The target is a bacterial nitrogen regulatory protein.

Target sequence: MVELAELLSPRRIALDLRPGSRRQLFREIAALVAPDIGVDVERIVDALLEREKLGTTAIGGGIAIPHAKLPELDRMVGAFARLAEPVDFEALDGKPVDLVFVLLAPENASAEHLKALARLARLLRDPALCERLRREQDIKRLHAALTGRAKSQAA

Starting minibinder sequence: MSREELEEMLESFEEFLEEFFGGDGEDVDEREQEVAVDFFWANYSDGKEMNSDIRRLLLRRFREFLASA

All structures and effects described here come from a structural model and are plausible predictions that no measurement has confirmed.

The first variant changes binder Phe39 to Ala and Asn43 to His, and predicted binding falls sharply relative to the starting design, which is the initial template. In the template's second helix, Phe39 rests against target Thr57, Ile59, Ile65 and His67, while Asn43 touches target Leu114 and hydrogen-bonds to His113 and, through its backbone, Lys69. The variant cannot be placed reliably on the target. Removing the ring may leave a cavity, but either substitution could be responsible.

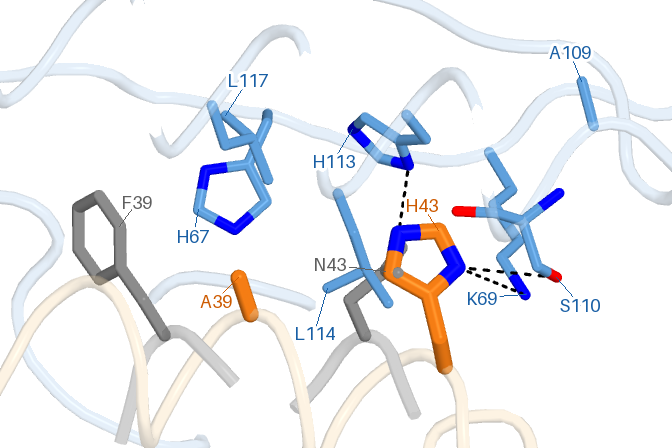
Phe39 to Ala and Asn43 to His near target His67, Lys69, His113 and Leu114, with old side chains in gray, new ones in orange and target residues in blue. Each close-up shows one of several predicted models, with close polar atoms joined by dashes; some don't hold up in repeat predictions, and the text doesn't count them.

Changing binder Phe39 to Ile leaves predicted binding about the same. Isoleucine only grazes target Arg51, Ile59, His67, Leu114 and Leu117, while binder Val35 gains a contact with target Leu92. The ring appears dispensable when another sizeable hydrophobic group replaces it. The template keeps Phe39.

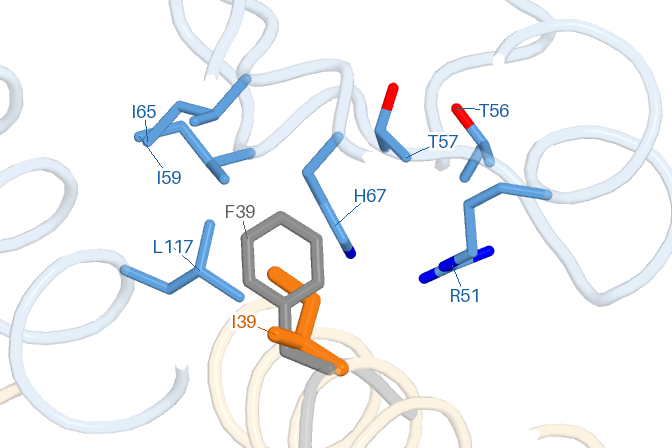
Phe39 to Ile, with target Arg51, Thr57, Ile59, Ile65, His67 and Leu117.

Binder Phe20 to Val, in the first helix, gives a predicted loss. Phenylalanine covers target Ala118 and Ala121, whereas valine reaches only Ala118, and the backbone hydrogen bond moves from target Arg125 to Arg122. The two small alanines probably leave room that a large side chain fills better.

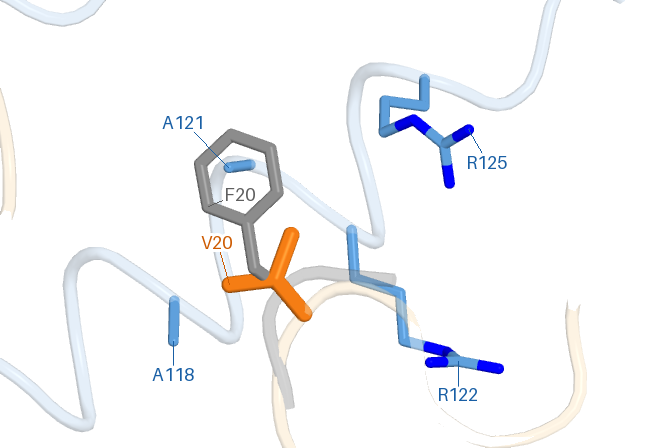
Phe20 to Val, with target Ala118, Ala121, Arg122 and Arg125.

In the second helix, binder Arg31 to Glu is predicted to destabilize the complex strongly. Arginine lies against target Leu92 and Asp93. Glutamate keeps the leucine contact and hydrogen-bonds to the Asp93 backbone, but it brings a negative charge close to an acidic residue, a likely source of repulsion. Binder Asp46 also ends up near the like-charged target Glu107.

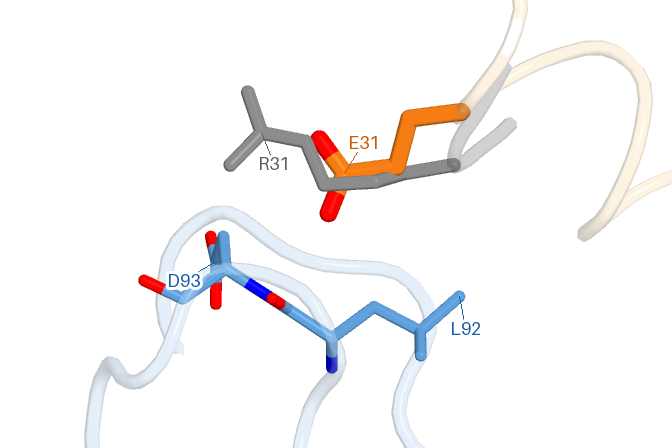
Arg31 to Glu, with target Leu92 and Asp93.

Predicted binding is essentially unchanged when binder Glu18 becomes Arg. This first-helix glutamate only brushes target Arg122, and the arginine makes no lasting contact, so the position seems too peripheral for a charge reversal to matter. Glu18 stays.

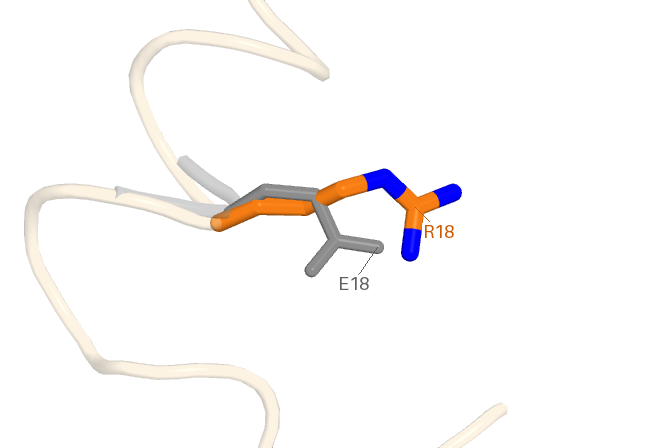
Glu18 to Arg, with no target residue near enough to be drawn.

Binder Phe40 to Val is expected to reduce affinity. Both side chains reach from the second helix to target Leu114, but valine offers less nonpolar surface. The surrounding contacts shift as well: binder Phe39 trades target Ile65 for Leu117, and binder Asp46 loses its salt bridge to target Lys69. The larger ring may help seat the helix.

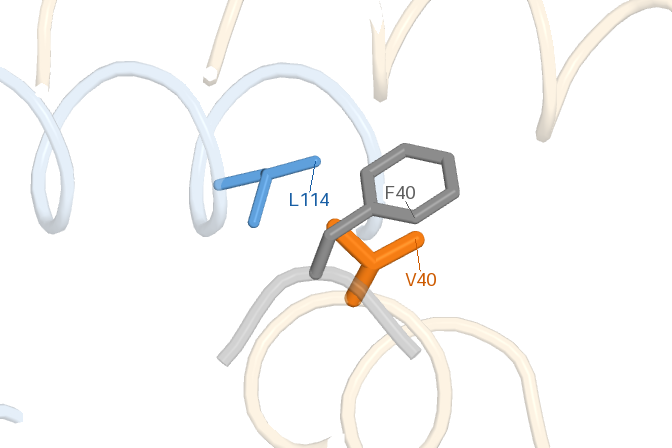
Phe40 to Val, with target Leu114.

With binder Phe40 changed to Glu, the predicted loss is large. Glutamate hardly meets target Leu114, the Asp46 salt bridge again disappears, and binder Val35 and Phe39 lose target Ile59 and Ile65, respectively. A new salt bridge from binder Glu15 to target Lys115 does not compensate. Taken with the valine result, this suggests that position 40 needs both bulk and nonpolar character.

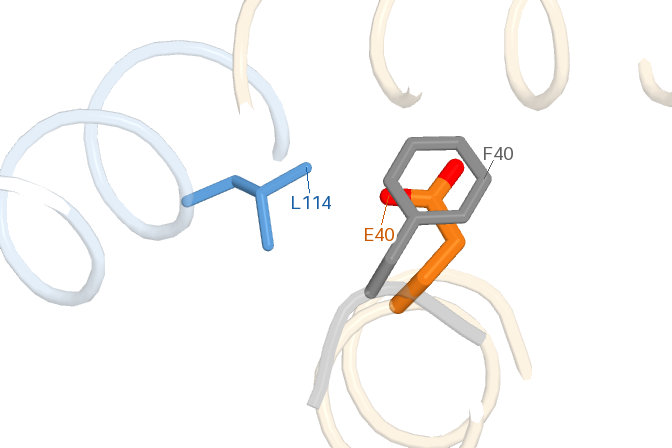
Phe40 to Glu, with target Leu114.

Binder Phe20 to Trp comes out ahead in the prediction. Tryptophan keeps the contacts with target Ala118 and Ala121 and the backbone hydrogen bond to Arg125, and its larger ring system also reaches target Ile59. Binder Val35 picks up target Leu92. The trend from valine through phenylalanine to tryptophan suggests that filling this hydrophobic space pays off. This variant becomes the template.

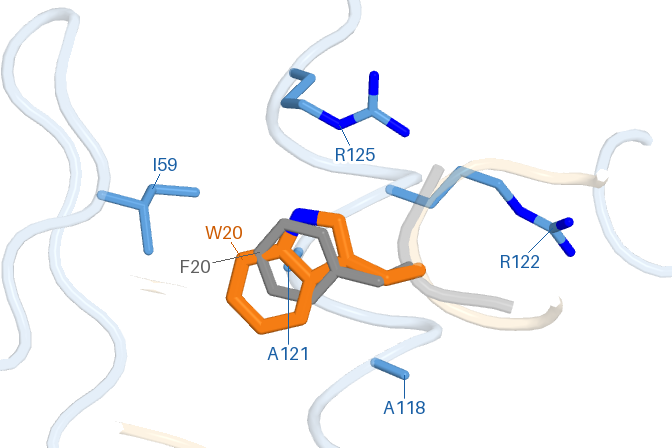
Phe20 to Trp, with target Ile59, Ala118, Ala121, Arg122 and Arg125.

Together, binder Glu19 to Asp and Arg31 to Ile improve predicted binding. In the template, first-helix Glu19 touches target Lys115 and forms a salt bridge with Arg119; the shorter aspartate forms salt bridges with both, although a backbone hydrogen bond to target Arg122 is lost. Ile31 meets target Leu92 and Asp93 as arginine did, with a nonpolar side chain that plausibly suits the leucine. Binder Trp20 loses its backbone bond to target Arg125. Neither substitution can be credited alone, and both enter the template.

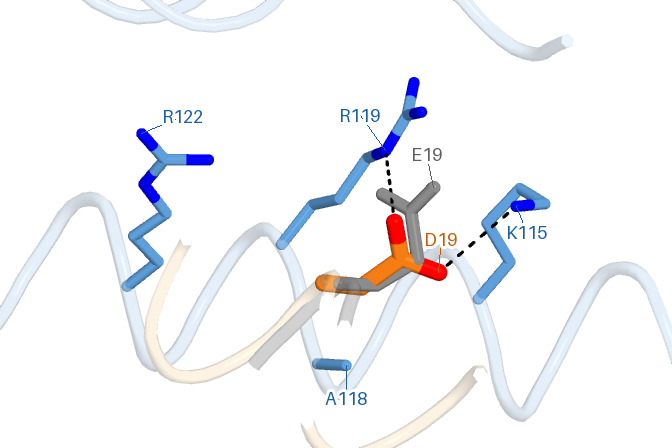
Glu19 to Asp, with target Lys115, Ala118, Arg119 and Arg122.

Pairing binder Phe16 to Tyr with Glu34 to Lys makes no appreciable difference to predicted binding. In the first helix, tyrosine covers target Leu114 and Ala118 as phenylalanine does. In the second, lysine lies against target Leu92 as glutamate does, probably through the carbon portion of its side chain. Neither is retained.

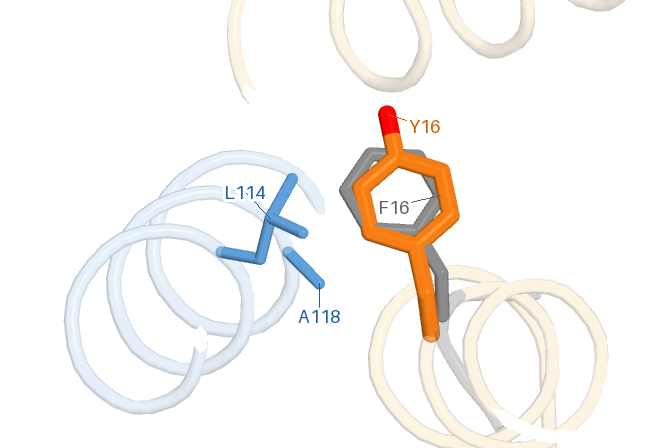
Phe16 to Tyr, with target Leu114 and Ala118.

A variant with binder Val35 to Arg and Asn43 to Thr comes out level with the template. Arg35 gives up valine's contact with target Leu92 but stays against Ile59 and hydrogen-bonds to its backbone. Thr43 replaces asparagine's hydrogen bonds to target His67 and His113 with a backbone bond to Lys69, while still touching His113 and Leu114. Binder Trp20 loses target Ile59 but regains its bond to Arg125. Gains and losses may cancel, and the template stands.

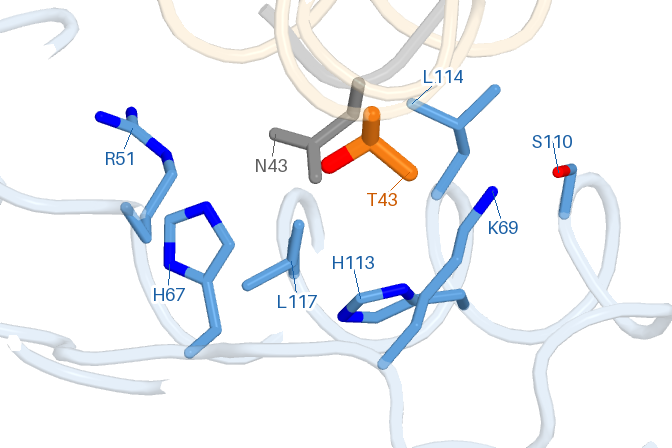
Asn43 to Thr, with target His67, Lys69, His113 and Leu114.

Binder Gly22 to Gln combined with Asn43 to Leu falls behind in the prediction. Gln22, in the loop after the first helix, hydrogen-bonds to target Arg122, which glycine scarcely reaches. Leu43 touches target His67, His113, Leu114 and Leu117 and makes a backbone bond to Lys69, but its side chain cannot hydrogen-bond to the histidines. Binder Trp20, Phe21 and Phe39 lose target Ile59, Arg125 and Ile65, respectively. The new contacts may come at the expense of the overall fit, though which substitution is to blame remains open.

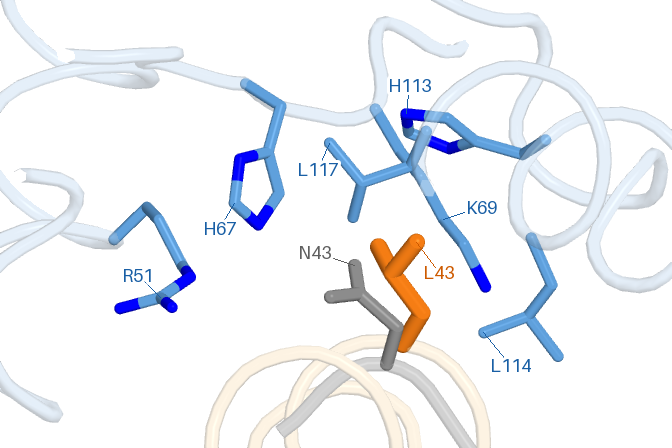
Asn43 to Leu, with target His67, Lys69, His113, Leu114 and Leu117.

Binder Ile31 to Phe has no clear effect on predicted binding. The ring meets the same target residues, Leu92 and Asp93, so the extra bulk apparently finds little more to cover. Ile31 remains.

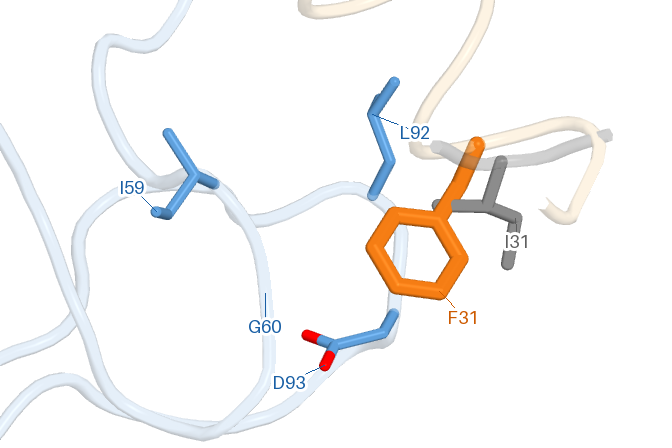
Ile31 to Phe, with target Ile59, Gly60, Leu92 and Asp93.

Expected affinity holds steady with binder Val35 to Ile. Both residues touch target Ile59 and Leu92, while binder Ile31 loses target Asp93 and binder Phe39 loses target Ile65. Valine seems large enough for this spot and is kept.

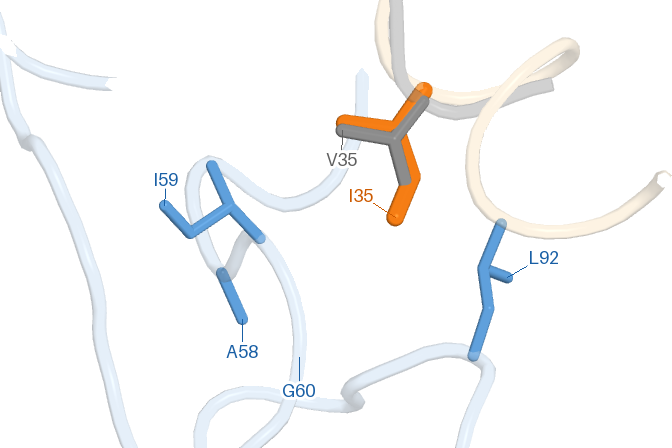
Val35 to Ile, with target Ala58, Ile59, Gly60 and Leu92.

Binder Ala42 to Ile is predicted to stabilize the complex. From the second helix, alanine only just reaches target Arg51 and Leu54, whereas isoleucine sits firmly against both. It probably buries nonpolar surface on the leucine and along the carbon chain of the arginine. Ile42 joins the template.

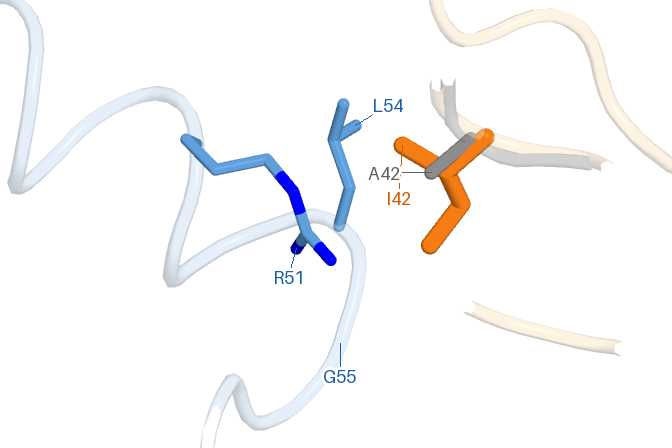
Ala42 to Ile, with target Arg51, Leu54 and Gly55.

Shortening binder Glu34 to Asp leaves predicted binding much as it is. Aspartate nearly loses touch with target Leu92, while binder Trp20 recovers its backbone hydrogen bond to target Arg125. The leucine contact from position 34 seems to contribute little, and glutamate stays.

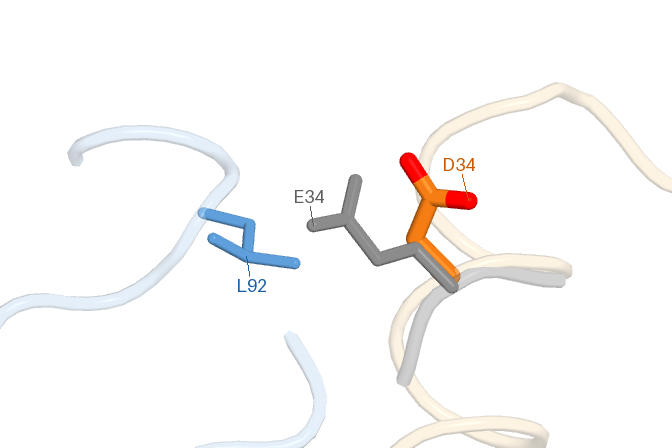
Glu34 to Asp, with target Leu92.

Binder Glu34 to Arg gives neither a predicted gain nor a loss. Arginine lies against target Leu92 just as glutamate does, which suggests that the sign of the charge matters little here. It is not adopted.

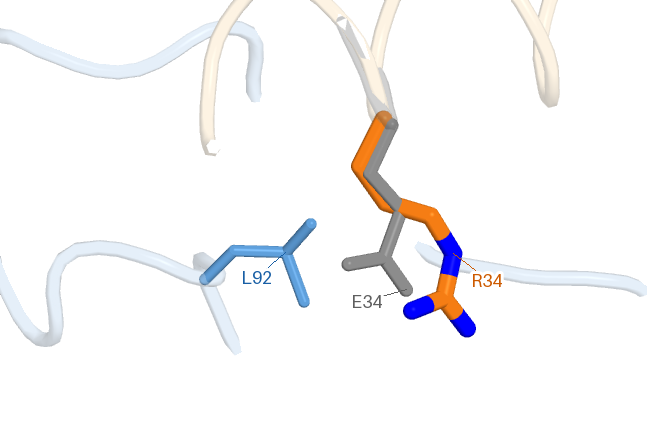
Glu34 to Arg, with target Leu92.

When binder Asp27 to Asn accompanies Glu34 to Arg, predicted binding is again unchanged. Asp27, in the loop between the first two helices, has no persistent target contact, and asparagine only skims target Arg125. Arg34 touches target Leu92 as before. Since Arg34 alone is neutral, the loop substitution appears to add little, and neither is kept.

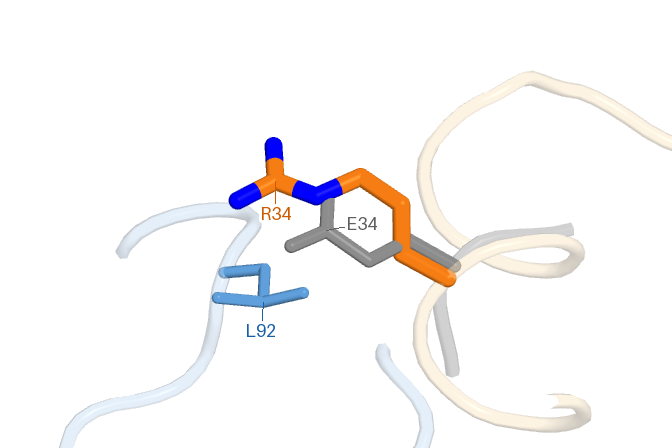
Glu34 to Arg, with target Leu92.

The best design overall carries Glu19 to Asp, Phe20 to Trp, Arg31 to Ile and Ala42 to Ile. Its predicted binding is much better than that of the starting design, and its interface is modelled with confidence.

Final minibinder sequence: MSREELEEMLESFEEFLEDWFGGDGEDVDEIEQEVAVDFFWINYSDGKEMNSDIRRLLLRRFREFLASA

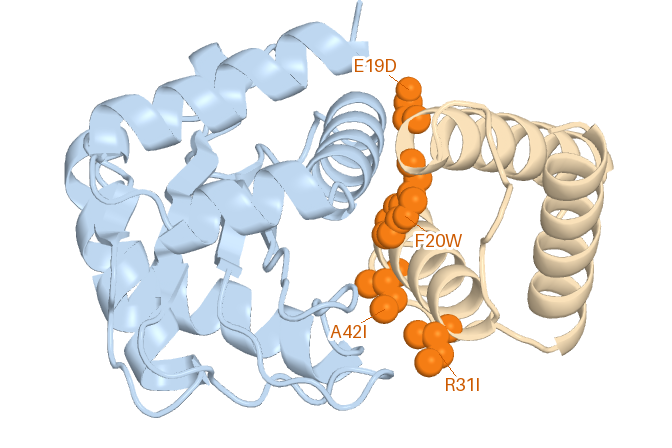
The whole final complex, with the target in pale blue, the binder in pale orange and side chains that differ from the start as orange spheres.

Against this target, the predictions favor broad hydrophobic coverage from two binder helices. The clearest preferences are for tryptophan at binder position 20, spanning target Ile59, Ala118 and Ala121; phenylalanine at 40, against target Leu114; and isoleucine at 42, against target Arg51 and Leu54. An aromatic residue at binder position 16 and phenylalanine or isoleucine at 39 complete this surface. Near target Leu92, isoleucine or phenylalanine serves at binder position 31, and valine or isoleucine at 35.

Polar contacts accompany this core in the best model. Binder Asp19, Glu32 and Asp46 pair with target Lys115 and Arg119, Arg125, and Lys69, respectively, and binder Asn43 hydrogen-bonds to target His67 and His113, although none of these is tested alone. Binder positions 18, 27 and 34 appear tolerant. The predictions argue against small side chains at binder positions 20 and 40, and most strongly against glutamate at 40 or at 31, beside target Asp93. Alanine at 39 with histidine at 43, and glutamine at 22 with leucine at 43, are also disfavored as pairs.